Fitting a minibinder to a SUKH-4 family immunity protein

A surface that mixes greasy and charged side chains poses a double problem: a binder must cover the nonpolar groups without cutting the charges off from water or a partner. The target here, a SUKH-4 family immunity protein from Actinomycetes, presents such a surface across helices and loops. All structures and binding effects described below come from computation, not from experiment.

Target sequence: MSEHRRSVARALAAPLDRLVVAEDRVVAPPSEIGAWGLAARERDALAGWGLPVVEECGLIGNFQQGASPELEAGGRRFYALGLFLEDEIGVDAESGEVRGIRVDDGDRVSFINSSAGRFVESAWRWYWVWKEVRELRFSIEQYDLIDDFLEFLVALDPPVGSSGSSFWRGMLMSWQS

Starting binder, 71 residues: SEVRGGMRLEVEPLGGGRYLVRVLPADSDRPELEAEVTEEQLRVIQKAFRLFAESVTPEEFAERVRRMLAR

The predicted pose of the binder on its target:
């Protein structure tokens, strides 16, 4: 097992507290997130661990604006979480699911994670996995690391593994360019 | 030949460690990509196909393979 693969294994196994990097994160302001119609544990994840703000891995967490949903697409409302590549990211106000939104592509909405908490978990582990994957372009080892990460994502949040449109799978293929 | 989702990957040995690879829509004989590759490149393409073919269109996968091969 390579050092890259060992580093990924450690990042996937570590408690989330050890993975959060304070200078690279943004947290939801408690005064605003309290009005979001989310379960308390989901709000706590966004206000505590927060999201990474690292443009190089494609994720720019951003908790802008007031208590009302900031995004509207396909007749649905979303609490804004920032950007992931070209997608605006939001928590669906009715289902609690995290979705990617491509407004300039016919208001396309894609599934990301079943909940904000699972997205927070996935995002911080991607932050660390990305650091290893970036060094190994166009190799079997690179795809082995991505496969390890996908296996973790599916175990964490089984709908990520469903056939059909999946943001994580599409992002992981596209990002490697 | 391998099919996943709406995509088909066809592989034809050419001899001398070279292969012809085609990326096609599952229901079409019109490839999005046709390229001659080495065995090592083939292994990378096959791994990527198994990971991503159910998540992207044949056009998207073909474009990614083109970029891999252009390096």
């Amino acid at each position: 097992m390579s050092e890259h693969r060992r580093s990924v294994a450690r990042a996937l196994a570590a408690p989330l507290d050890r993975l959060v990097v304070a200078e690279d994160r943004v947290v939801a302001p408690p005064s605003e997130i309290g009005a979001w119609g989310l379960a308390a544990r989901e709000r706590d994840a966004l206000a505590g661990w927060g999201l990474p703000v690292v443009e190089e891995c494609g994720l720019i967490g951003n908790f802008q604006q007031g208590a009302s949903p900031e995004l509207e697409a396909g007749g649905r409302r979303f609490y804004a979480l920032g950007l992931f590549l070209e997608d605006e990211i939001g928590v669906d106000a009715e289902s609690g699911e995290v979705r990617g939104i491509r407004v300039d592509d016919g208001d396309r909405v894609s599934f990301i994670n079943s909940s904000a908490g699972r997205f927070v978990e996935s995002a911080w582990r991607w932050y660390w996995v990305w650091k290893e994957v970036r060094e190994l372009r166009f190799s079997i080892e690179q795809y082995d690391l991505i496969d390890d990460f996908l296996e973790f994502l599916v175990a964490l949040d089984p709908p990520v593994g469903s056939s059909g449109s999946s943001f994580w799978r599409g992002m992981l293929m596209s990002w490697q360019s | 030949s391998e099919v996943r989702g709406g995509m088909r990957l066809e592989v034809e040995p050419l001899g001398g460690g070279r292969y012809l690879v085609r990326v096609l829509p599952a229901d079409s004989d019109r490839p999005e990509l046709e390229a001659e590759v080495t065995e090592e490149q083939l292994r990378v393409i096959q791994k990527a196909f198994r990971l991503f073919a159910e998540s992207v269109t044949p056009e998207e996968f073909a474009e990614r393979v083109r970029r891999m091969l252009a390096r």

Each variant is compared with its parent, the best design up to that point.

The first variant carries K47L. Lys47, in the binder's first helix, rests against target Ile140 and Tyr143 and forms salt bridges with Asp144 and Asp147. Predicted affinity decreases sharply. The variant cannot be placed reliably on the target, so its contacts are unknown, but leucine's nonpolar bulk probably cannot make up for the lost charge pairing.

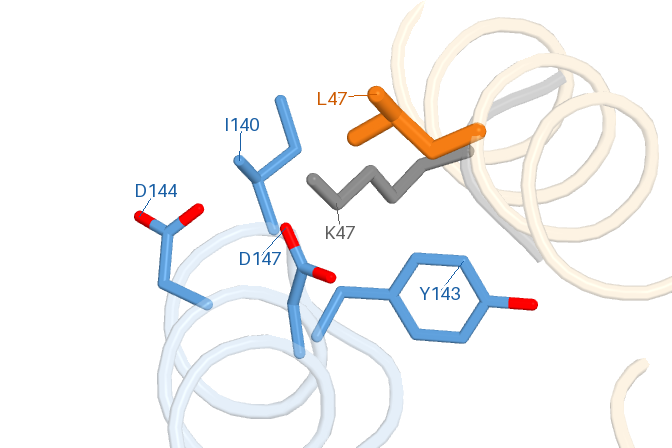
K47L, with the old side chain in gray, the new one in orange, and target Ile140, Tyr143, Asp144 and Asp147 in blue. Throughout, dashed lines are the polar contacts of just the one model drawn; the description keeps to bonds found in a majority of the models.

K47N replaces the same salt-bridging lysine with a short polar amide. This variant is predicted to bind far worse, and its position is uncertain. Asparagine can form hydrogen bonds, but it presumably lacks the reach and charge that the target's aspartates favor.

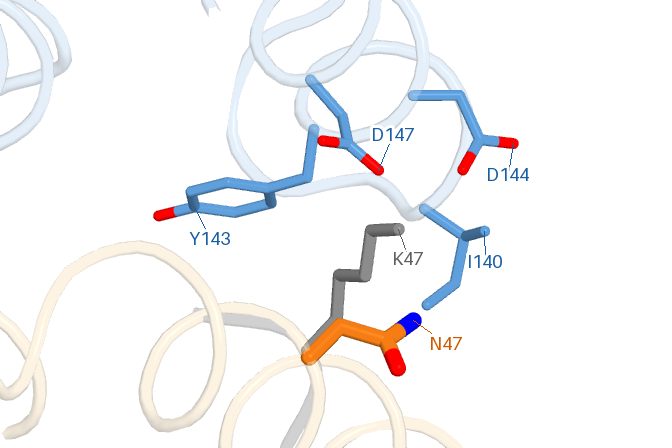
K47N laid onto the parent's pose, beside target Ile140, Tyr143, Asp144 and Asp147.

R71Q changes the binder's C-terminal residue, which lies in a loop against target Phe138. Predicted binding is improved, and this variant becomes the parent. Gln71 only grazes target Arg137 and Phe138, while binder Arg64 gains a hydrogen bond to the backbone of target Met173 and loses contact with Ser177. Removing a positive charge near Arg137 may relieve repulsion.

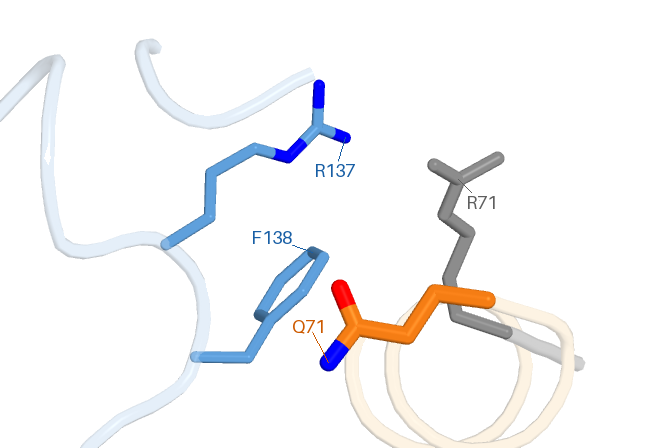
R71Q with target Arg137 and Phe138.

On the new parent, K47A cuts the lysine that pairs with target Asp144 and Asp147 back to a methyl group. The modelled interaction gets much weaker, and no dependable complex emerges. Alanine likely gives up both the salt bridges and the packing of lysine's long carbon chain against target Ile140 and Tyr143.

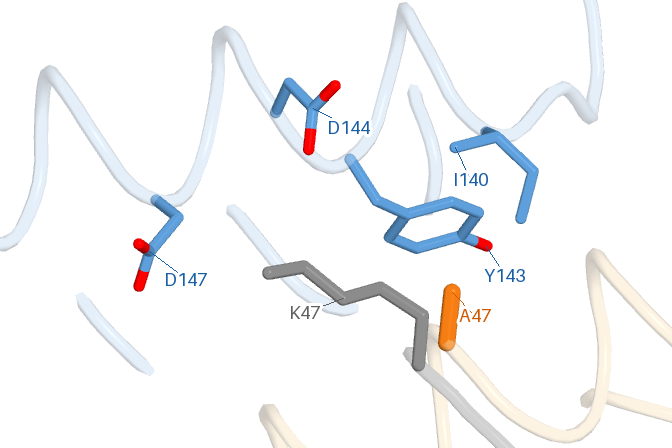
K47A with target Ile140, Tyr143, Asp144 and Asp147.

F52T alters another residue of the first helix, Phe52, whose ring sits among target Tyr143, Leu172 and Met173. The mutation is predicted to be very harmful. No trustworthy contacts can be assigned, but a small, partly polar threonine would be expected to leave this hydrophobic patch poorly covered.

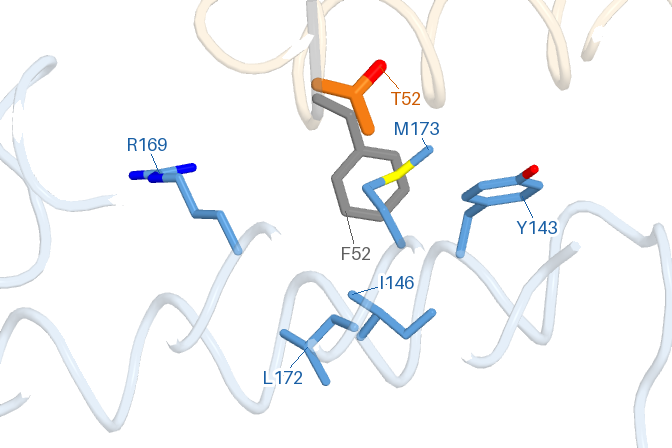
F52T with target Tyr143, Ile146, Arg169, Leu172 and Met173.

L51F enlarges the neighboring binder residue. Leu51 lies against target Tyr143 and Asp147, and its backbone hydrogen-bonds to Arg169. Predicted binding is greatly reduced, with no well-defined arrangement of the two proteins. Since phenylalanine is also hydrophobic, the likely fault is shape: a broad, rigid ring may not fit where leucine does.

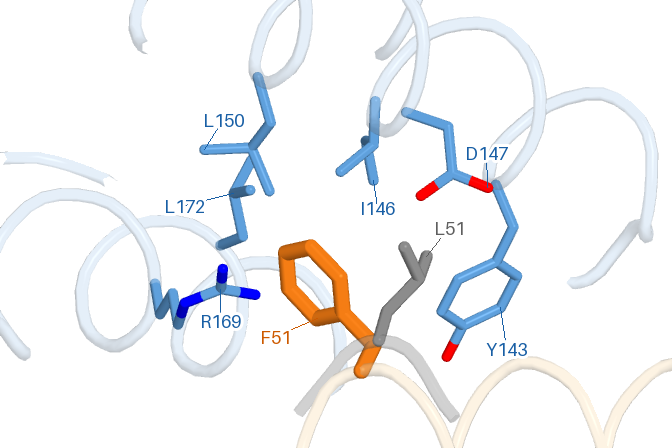
L51F among target Tyr143, Ile146, Asp147, Leu150, Arg169 and Leu172.

K47E reverses the charge of the binder lysine that bridges to target Asp144 and Asp147. There is a large decrease in predicted affinity. The binding geometry is unresolved, although a carboxylate facing these aspartates would plausibly turn attraction into repulsion.

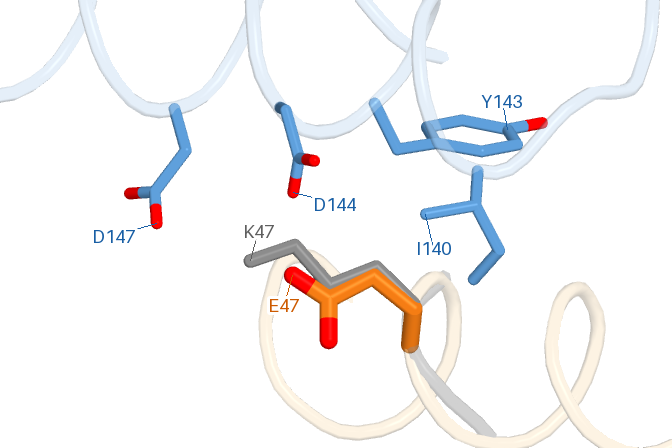
K47E laid onto the parent's pose, with target Ile140, Tyr143, Asp144 and Asp147.

F52A removes the binder ring that touches target Tyr143, Leu172 and Met173, this time without adding a polar group. The variant is predicted to bind far worse and cannot be positioned with confidence. Taken with the threonine result, this suggests that the cost lies mainly in losing the ring's large nonpolar surface.

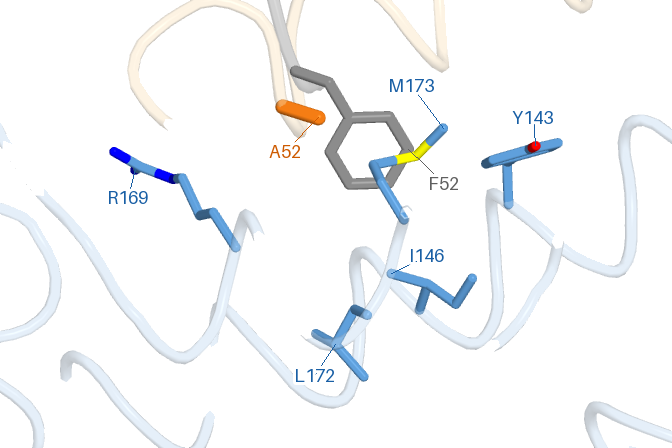
F52A with target Tyr143, Ile146, Arg169, Leu172 and Met173.

V44I adds a single carbon to Val44, which projects from the binder's first helix toward target Phe138, Ser139, Ile140 and Tyr143. The modelled interaction gets weaker, so valine stays. Ile44 still meets Ser139, Ile140 and Tyr143 but no longer touches Phe138. That a larger residue loses a contact suggests a snug site in which extra bulk disturbs the fit.

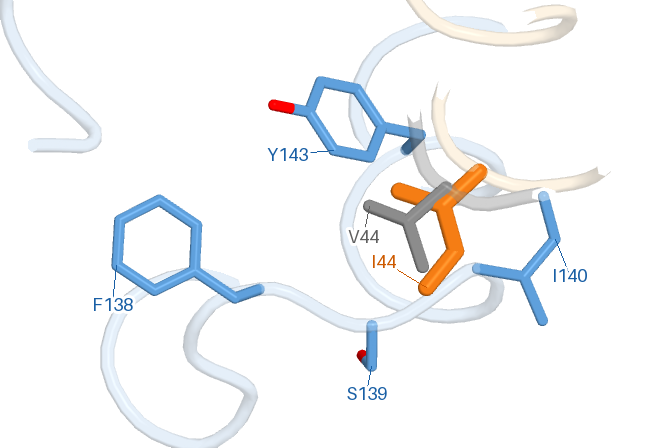
V44I with target Phe138, Ser139, Ile140 and Tyr143.

V44F puts an aromatic ring in place of the same valine, beside target Tyr143 and the stretch from Phe138 to Ile140. Predicted affinity decreases steeply, and the variant has no reliable placement. The ring is probably too large to let the helix settle against the target.

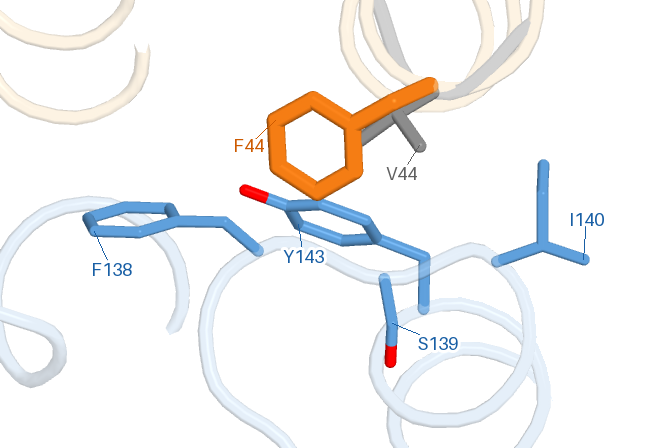
V44F laid onto the parent's pose, with target Phe138, Ser139, Ile140 and Tyr143.

L51A shortens the binder leucine that contacts target Tyr143 and Asp147. This is predicted to be strongly harmful, and the resulting contacts are uncertain. Alanine retains the backbone group that bonds to target Arg169, so lost side-chain packing is the likelier cause. With phenylalanine also disfavored, the position appears to need an intermediate size.

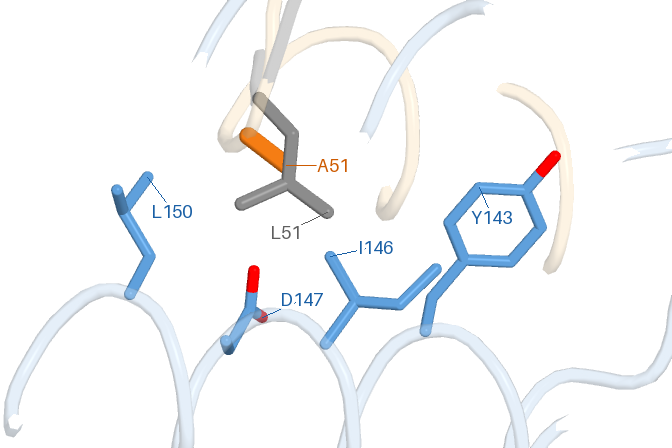
L51A with target Tyr143, Ile146, Asp147 and Leu150.

S55A removes the hydroxyl from Ser55, which touches target Arg169 from the end of the binder's first helix. Predicted affinity increases, and the mutation joins R71Q in the parent. Ala55 keeps the Arg169 contact, binder Phe52 now reaches target Ile146, and binder Arg64 loses its hydrogen bond to the backbone of target Gln176. Alanine favors helices more than serine does and is easier to bury, either of which could help seat this segment.

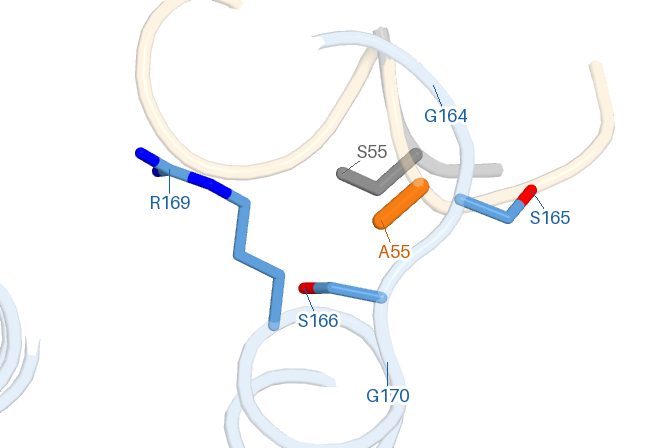
S55A with target Gly164, Ser165, Ser166, Arg169 and Gly170.

K47N is now made in the S55A/R71Q parent, where Lys47 leans on target Tyr143 and Asp147 and keeps its salt bridges to Asp144 and Asp147. Predicted binding is again greatly reduced, without a credible model of the complex. The gains elsewhere apparently do not relax the need for a long, positively charged side chain here.

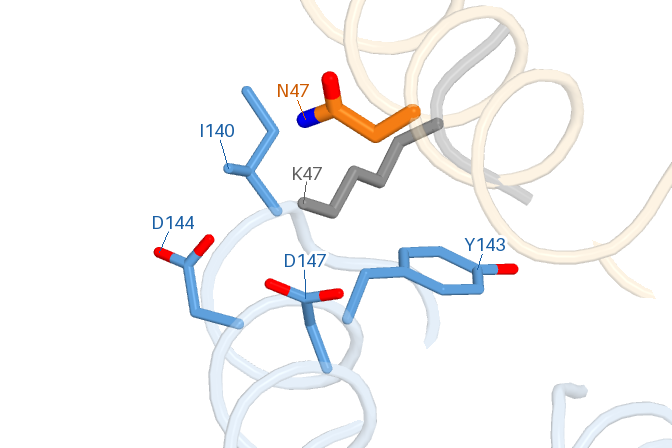
K47N with target Ile140, Tyr143, Asp144 and Asp147.

R64F changes the binder's second helix, where Arg64 lies against target Phe138 and Met173 and hydrogen-bonds to the Met173 backbone. The modelled interaction gets much stronger, and this variant becomes the parent. Phe64 gives up the hydrogen bond but contacts target Tyr143 as well as Phe138 and Met173. Elsewhere, binder Lys47 and Phe52 regain contact with target Ile140 and Arg169, respectively, while binder Ala48 loses touch with Tyr143. These aromatic and methionine neighbors probably suit a phenyl ring better than a charged group that is costly to withdraw from water.

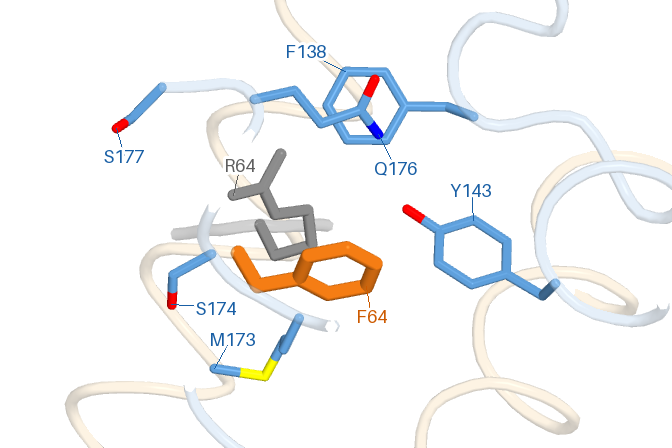
R64F with target Phe138, Tyr143, Met173, Ser174, Gln176 and Ser177.

V44Y introduces a phenol at the binder valine that nestles against target Phe138, Ser139, Ile140 and Tyr143. The variant is predicted to bind far worse than its parent, and its contacts cannot be established. As with isoleucine and phenylalanine, excess bulk is the simplest explanation.

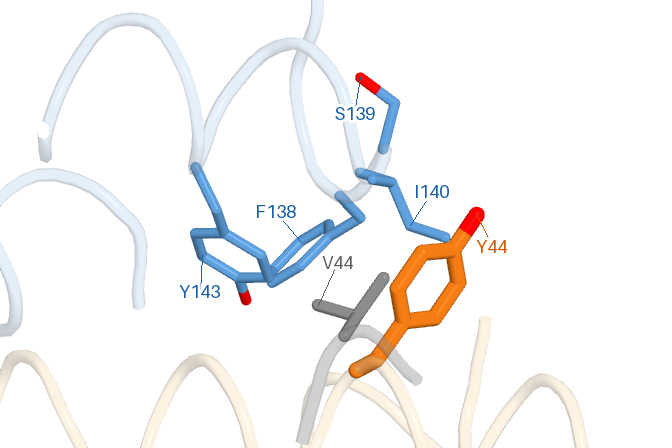
V44Y with target Phe138, Ser139, Ile140 and Tyr143.

The best design of the series is S55A/R64F/R71Q. It is predicted to bind far better than the starting binder, and its interface is modelled with confidence.

Final sequence: SEVRGGMRLEVEPLGGGRYLVRVLPADSDRPELEAEVTEEQLRVIQKAFRLFAEAVTPEEFAEFVRRMLAQ

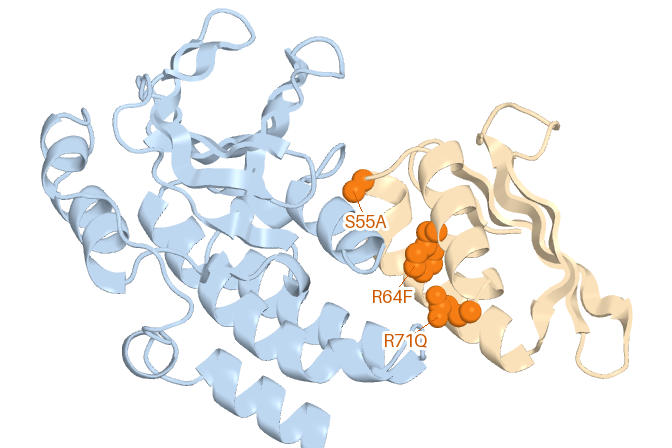
The final complex, with the target in pale blue, the binder in pale orange and the side chains changed by S55A/R64F/R71Q as orange spheres.

For this target, the predictions favor a closely fitted nonpolar face around target Tyr143, with a positive charge beside Asp144 and Asp147. The binder's first helix carries much of this interface. It calls for a compact valine at position 44, a lysine at 47 for the salt bridges, a medium-sized leucine at 51, and a phenylalanine at 52 to cover target Ile146, Leu172 and Met173. Alanine is preferred to serine at 55, beside target Ser166 and Arg169. On the second helix, an aromatic ring at 64 suits target Phe138, Tyr143 and Met173, and at the terminus neutral glutamine is preferred at 71.

The same predictions argue against enlarging position 44, removing or reversing the charge at 47, moving far from leucine's size at 51, shrinking 52, or placing arginine at 64 or 71. They favor positive charge where the target offers an acidic partner, and hydrophobic bulk only where there appears to be room for it.